User: What chemical problem does this site on the Streptococcus bacteriocin immunity protein pose for a minibinder?

Expert: Its helices expose aromatic and aliphatic side chains interspersed with arginines and glutamates. A binder has to cover the greasy surface while accommodating the charges and tyrosine hydroxyls. Every structure and outcome here is computed, and none is measured.

User: Here is the target: MFKKKKNEFYNKVTEIYNNQELLLSDKLRDELLKAIKGFQKGDRISYLAYRLFPYVLEETFSKPNKDLKEFKRYLEKVRWKYYFGEILGLAFMRN

And the starting binder, two helices joined by a loop: SKMEKITVLIDLLITMYILWAILVSVKTNNKKLSKEERADISKKIKDAKENMKVYSKMLKKVLKQ

The predicted pose of the binder on its target:
Amino acid sequence: MFKKKKNEFYNKVTEIYNNQELLLSDKLRDELLKAIKGFQKGDRISYLAYRLFPYVLEETFSKPNKDLKEFKRYLEKVRWKYYFGEILGLAFMRN
Amino acid sequence: SKMEKITVLIDLLITMYILWAILVSVKTNNKKLSKEERADISKKIKDAKENMKVYSKMLKKVLKQ
């Protein structure tokens, strides 16, 4: 189960990174590379999605592209677990 | 549309501010945090600040359109 979700994340990020037709900004390309390296180091995909989302969102404002918008929606779902997990974790942290 | 972008960005900024505020409060007020937990929270505060800067920059651009 977790391996399938991790493989999906890695595949989607690398597909966007390698898609030359998207003409991604240098800023987003740098952030995607950081996410790939973070994934290879074992960082949680929800954290990586949380870090990527602002830059992918910014790119979708200037570039109306279907693949990029789908990637944004994917990241939006995956990053919820980081945000939700942090708030719950903090609520239960040593009161 | 311009209004949709503004609404999304304001929602993201409010959400990030709440997360940032909770992180700062826990770091300041929870005396039982381990060294590792304190360092982890400090990193998350930095990450939240960085996200808020990006969203704020985007909002400023949209408002100038």

Each change names a binder residue, and the partners it touches are the target's. Binder M58 lies against L57, E58 and F61. Does M58Q retain less affinity than this starting parent?

Expert: Yes, far less is predicted. Glutamine hydrogen-bonds to the P54 backbone but leaves L57 and F61, and binder I22 and L23 lose L90. Reduced hydrophobic coverage may be the cost in this setting.

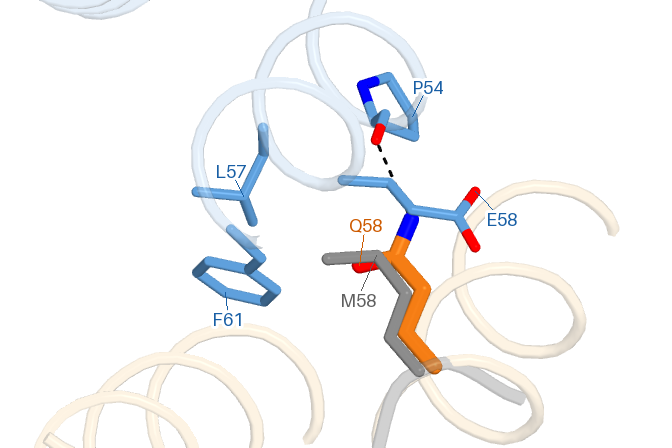
M58Q beside target P54, L57, E58 and F61, with the old side chain gray, the new one orange and target residues blue. Each close-up shows one of several predicted models, with close polar atoms joined by dashes; a bond that most other predictions lack is treated as absent in the text.

User: Binder L9 touches F61, loop residue K32 has no steady partner, and D47 hydrogen-bonds to Y47 and salt-bridges R51. Would L9P/K32I/D47E be a stronger or weaker candidate?

Expert: Neither; it is modelled as equivalent, so the parent stays. P9 still meets F61, I32 reaches R94, and E47 holds both partners, presumably because the carboxylate survives.

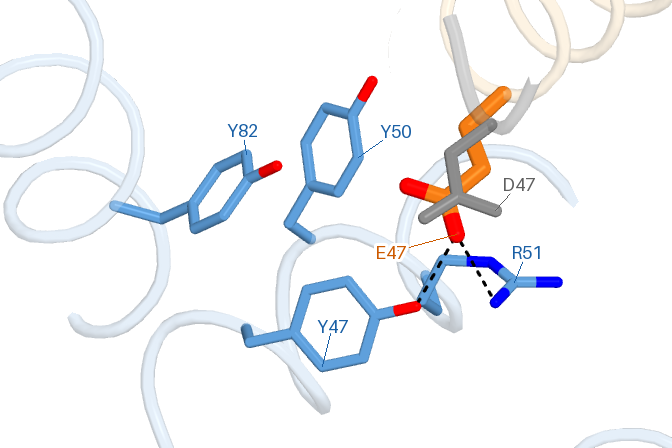
D47E near target Y47, Y50, R51 and Y82.

User: Binder L33 rests on M93, K44 pairs with E86, and D47 with R51. Say whether L33Q/K44W/D47E hurts or helps binding.

Expert: It hurts badly in the prediction, which finds no reliable pose. D47E was tolerated before, so suspicion falls on losing the leucine or replacing a paired lysine with bulky tryptophan.

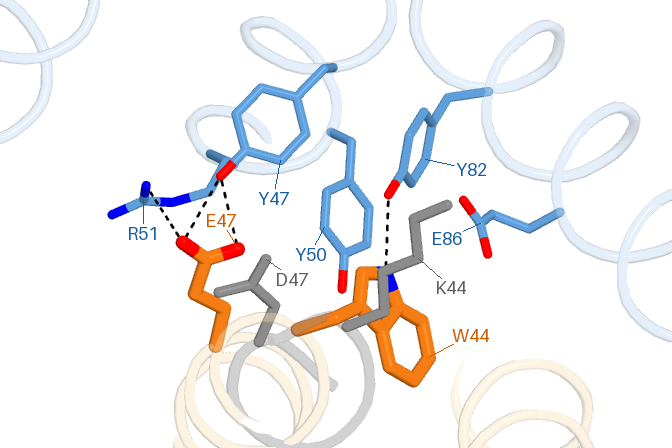
D47E and K44W with target Y47, Y50, R51, Y82 and E86.

User: On the first helix, K5 touches F61, T15 touches Y83, and V26 touches L90. Does K5F/T15Y/V26L retain less affinity?

Expert: Yes, far less is expected, and its placement is uncertain. The new side chains are all bulkier and may crowd the interface, though none is isolated.

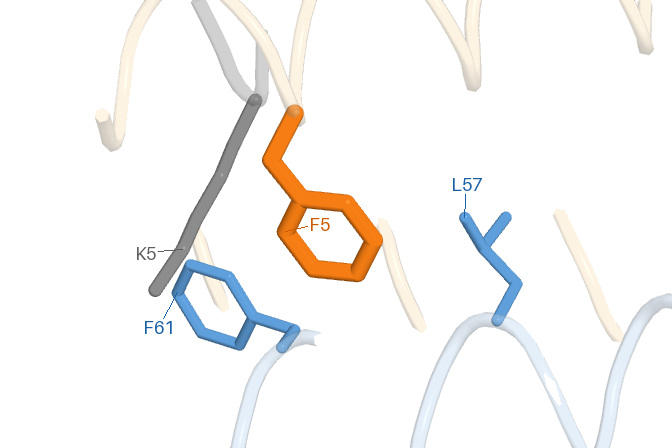
K5F beside target L57 and F61.

User: Binder T7 and I14 lack steady partners, while M58 covers L57, E58 and F61. Is T7I/I14L/M58Q stronger or weaker?

Expert: Stronger, the modelling suggests, and it becomes the parent. The binder shifts: I7 meets F53 and L57, L14 meets W80 and Y83, and Q58 hydrogen-bonds to E58 and the P54 backbone. Since M58Q alone fared badly, the other changes apparently alter its setting, perhaps by supplying hydrophobic cover.

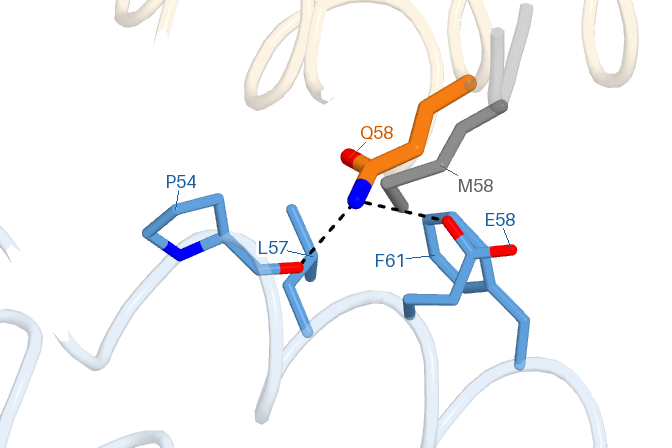
M58Q among target P54, L57, E58 and F61.

User: In this parent, Y17 contacts I87, K43 grazes Y47, and D47 engages Y47 and R51. Does Y17L/K43M/D47M hurt or help?

Expert: It hurts predicted binding greatly. L17 and M43 keep similar contacts, but M47 lies against Y47 and R51 without the hydrogen bond or salt bridge, a plausible cause.

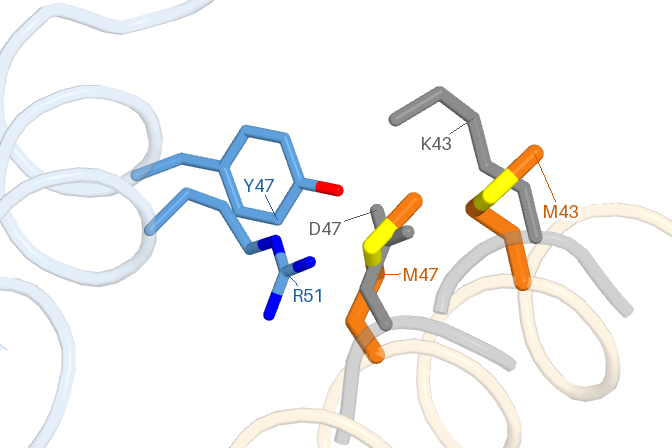
D47M and K43M near target Y47 and R51.

User: Binder K44 now only brushes Y47, Y82 and E86, A48 brushes Y50, and binder Y55 sits on F53 and P54. Does K44F/A48L/Y55I retain less affinity?

Expert: Yes, much less by prediction, with no dependable binding mode. Added bulk at 44 and 48 or the missing ring at 55 could be responsible.

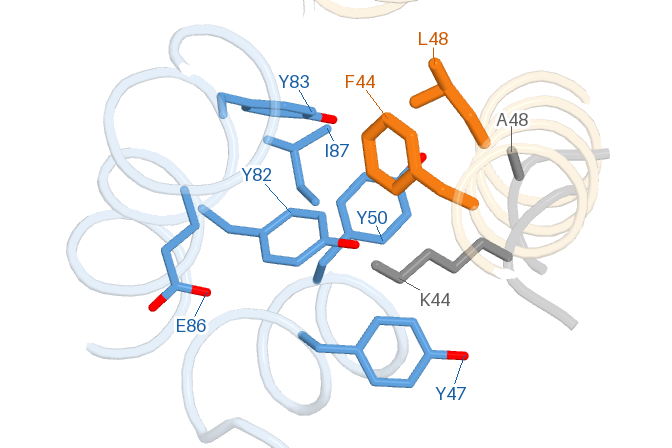
K44F and A48L with target Y47, Y50, Y82, Y83, E86 and I87.

User: Binder L14 contacts W80 and Y83, N29 skims M93, and Y55 covers F53 and P54. Would L14V/N29I/Y55L be stronger or weaker?

Expert: Much weaker, the model suggests, and it cannot be placed confidently. Valine shortens the reach at 14, and leucine lacks the flat face that aromatic rings offer to proline. Either might matter.

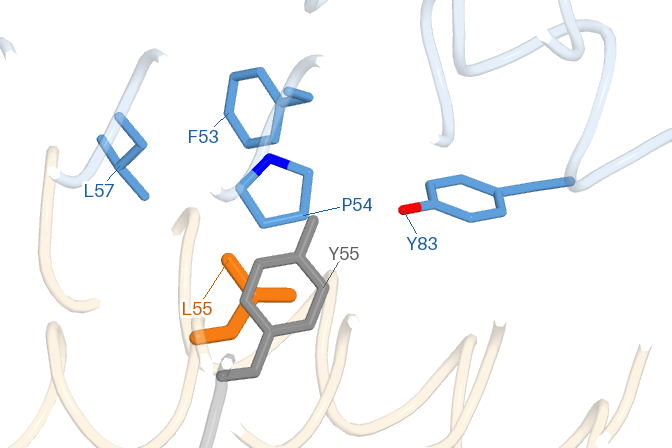
Y55L near target F53, P54, L57 and Y83.

User: Binder D11 touches F53, salt-bridges R79 and hydrogen-bonds to Y83. K44 lies lightly by E86, and Y55 on P54. Does D11I/K44L/Y55I hurt or help?

Expert: It is computed to hurt severely, leaving the pose unresolved. Isoleucine cannot make the polar bonds of D11, but the changes at 44 and 55 confound that explanation.

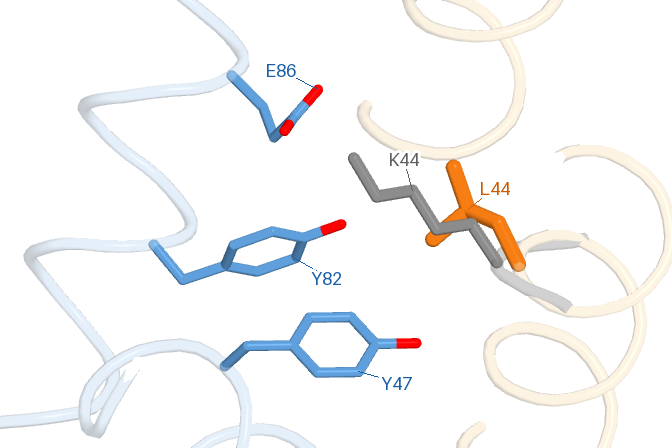
K44L near target Y47, Y82 and E86, with the variant laid onto the earlier design's pose.

User: Binder E4 touches F61, Y55 touches F53 and P54, and K61 pairs with E58. Does E4V/Y55F/K61Y retain less affinity?

Expert: No, about the same is predicted, and the parent stays. V4 and Y61 contact target F61, while F55 keeps both partners. The ring at 55 seems to matter more than its hydroxyl.

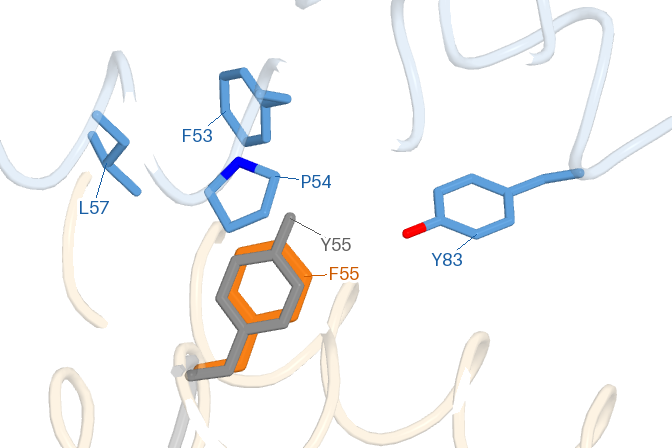
Y55F beside target F53, P54, L57 and Y83.

User: Binder N29 skims M93, N51 hydrogen-bonds to R51 and the Y50 backbone, and Q58 to E58 and the P54 backbone. Is N29L/N51F/Q58V stronger or weaker?

Expert: Far weaker, as modelled. L29 settles on M93, F51 spreads over Y50, R51, P54 and target Y55, and V58 meets L57, E58 and F61. That packing apparently cannot repay the lost hydrogen bonds.

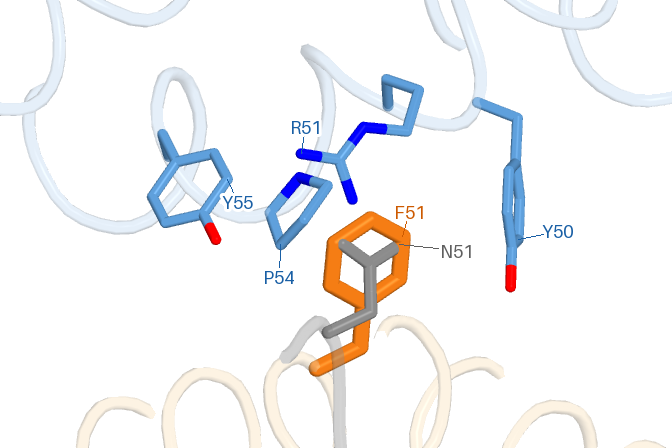
N51F among target Y50, R51, P54 and Y55.

User: Binder A21 touches L90, A48 brushes Y50, and K61 pairs with E58. Does A21D/A48M/K61F hurt or help?

Expert: It hurts considerably in the prediction. D21 gains a salt bridge to R94, M48 contacts Y50, and binder F61 trades the E58 pairing for target F61. A charge against L90 may be costly, but the contacts give no clear answer.

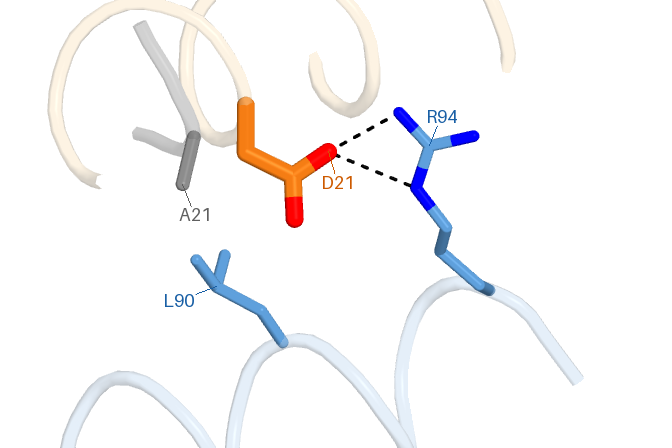
A21D beside target L90 and R94.

User: Binder E4 touches F61, L14 touches W80 and Y83, and T15 grazes Y50 and Y83. Does E4K/L14W/T15A retain less affinity?

Expert: Yes, far less is expected. The binder shifts, K4 and W14 find no steady partner, and A15 only skims W80. Tryptophan may not fit where leucine did.

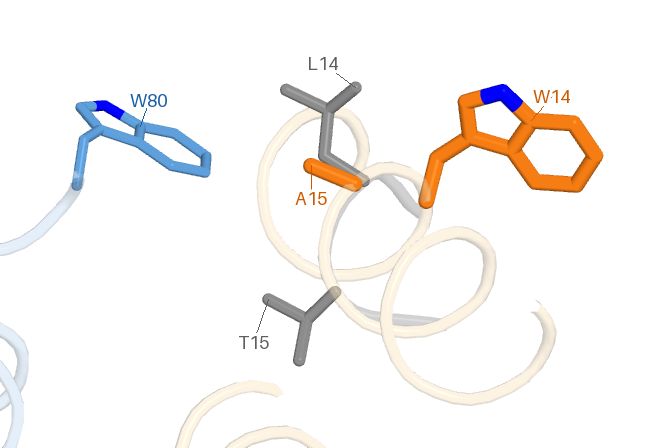
L14W and T15A near target W80, with the old binder laid onto the new pose.

User: Binder E4 contacts F61, V54 contacts P54 and target Y55, and binder Y55 covers F53 and P54. Would E4Q/V54L/Y55T be stronger or weaker?

Expert: Much weaker by prediction, with no trustworthy pose. Ring loss at 55 is again suspect, although it always comes with other changes.

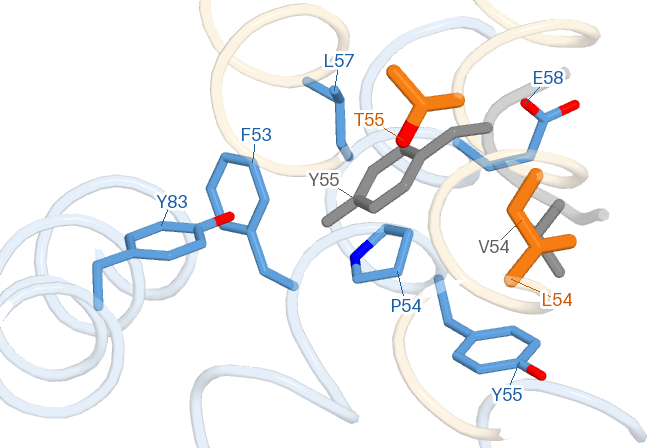
V54L and Y55T with target F53, P54, Y55, L57, E58 and Y83.

User: Binder M16 has no steady contact in this parent. Does M16D hurt or help?

Expert: It helps predicted binding and becomes the parent. Aspartate hydrogen-bonds to both Y50 and Y83, whose hydroxyls suit a carboxylate, and this likely anchors the helix. The pose shifts: binder K5 and L9 return to F61 and L12 to F53, while E4 and I7 disengage.

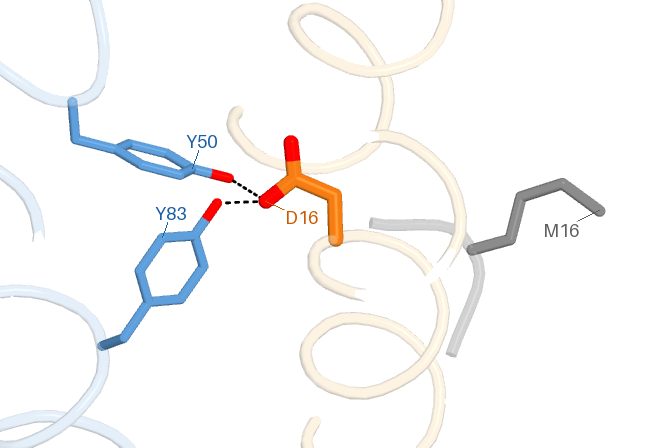
M16D with target Y50 and Y83, the old binder laid onto the new pose.

User: Binder L12 now rests on F53, D16 bridges those tyrosines, and E50 pairs with R51. Does L12R/D16N/E50R retain less affinity?

Expert: Yes, far less is computed. N16 bonds only to Y50. R12 approaches R79, and R50 sits near R51 despite gaining a salt bridge to E31. Repulsion and the lost Y83 bond probably combine.

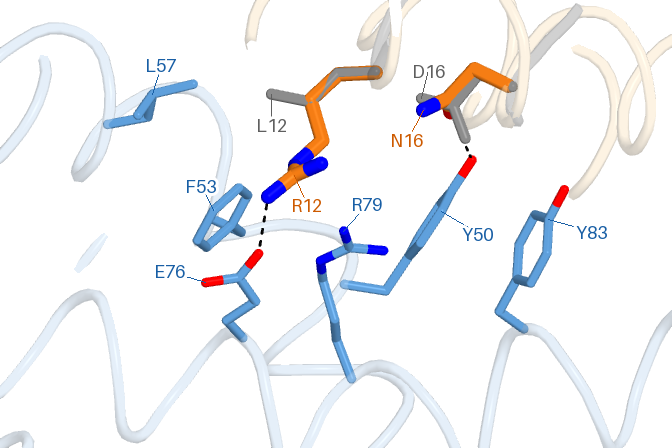
L12R and D16N with target Y50, F53, L57, E76, R79 and Y83.

User: Binder loop residue N30 just brushes M93 and R94. Is N30H stronger or weaker?

Expert: Neither; it is predicted to be equivalent, so the parent stays. Histidine settles against M93, a peripheral contact that seems to add little.

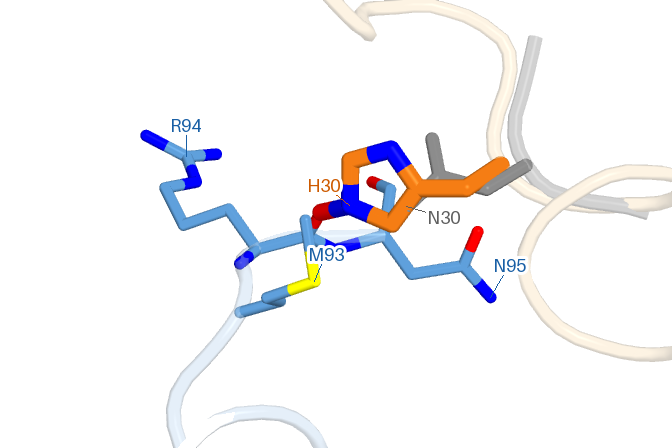
N30H near target M93, R94 and N95.

User: Binder D47 hydrogen-bonds to Y47 and salt-bridges R51. Does D47H hurt or help?

Expert: It hurts sharply in the model. Histidine keeps the Y47 bond but loses the salt bridge, and binder K43 and N51 lose their hydrogen bonds to Y47 and R51, respectively. This single change suggests that the carboxylate supports a wider network.

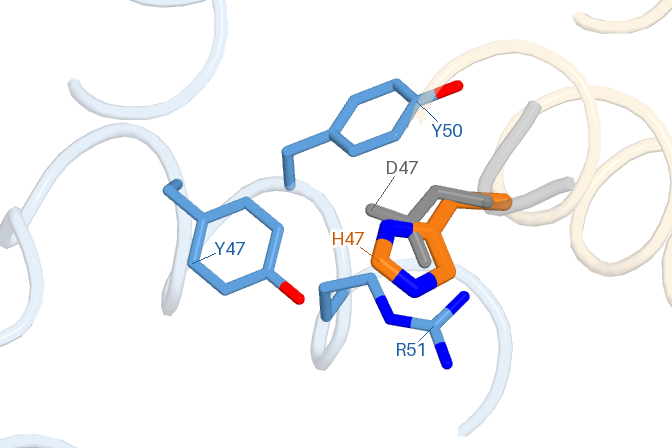
D47H beside target Y47, Y50 and R51.

User: Binder N30 brushes M93 and R94, L33 rests on M93, and D47 engages Y47 and R51. Does N30E/L33K/D47T retain less affinity?

Expert: Yes, less is predicted. E30 only grazes N95, and K33 leaves M93. T47 keeps the Y47 bond, but R51 loses its salt bridges from both 47 and 50, which probably contributes.

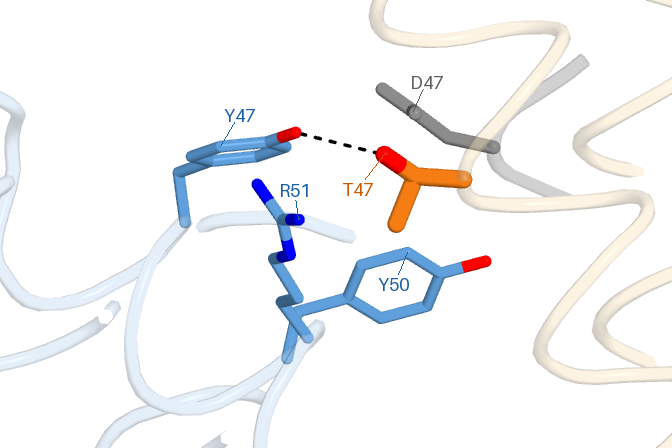
D47T near target Y47, Y50 and R51.

User: Which design comes out best overall?

Expert: T7I/I14L/M16D/M58Q, with a confidently modelled interface and predicted binding far better than the start: SKMEKIIVLIDLLLTDYILWAILVSVKTNNKKLSKEERADISKKIKDAKENMKVYSKQLKKVLKQ

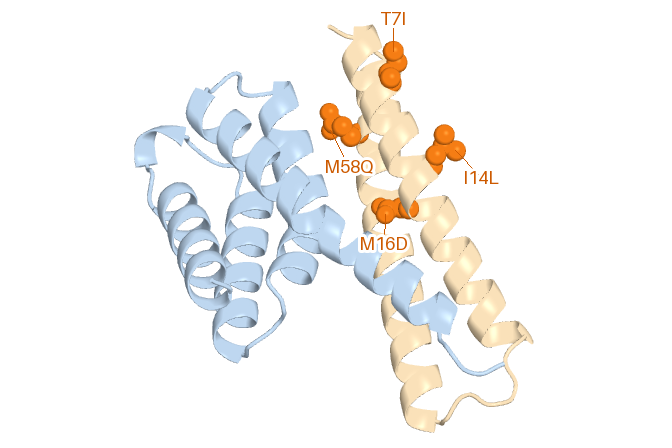
The final complex, target pale blue and binder pale orange, with side chains that differ from the start as orange spheres.

User: What does this target want from a binder?

Expert: The predictions favor carboxylates at two binder positions: aspartate at 16, between target Y50 and Y83, and aspartate or possibly glutamate at 47, facing Y47 and R51. These have the clearest support from single changes. Binder E50 and N51 extend the network around R51, while K44 and K61 pair with E86 and E58.

Hydrophobic contacts surround them: binder L9 on F61, L12 on F53, L19 on Y83, I22, L23 and V26 on L90, and L33 on M93. Position 55 appears to want an aromatic ring against P54. Q58 is favored only in company, having arrived with I7 and L14, which make no steady contact in the final pose.

The predictions argue against removing the charge at 47 and, less certainly because changes came together, against positive charges near target R51 and R79, large hydrophobes at 44, nonaromatic residues at 55, and trading the hydrogen bonds of N51 for bulk.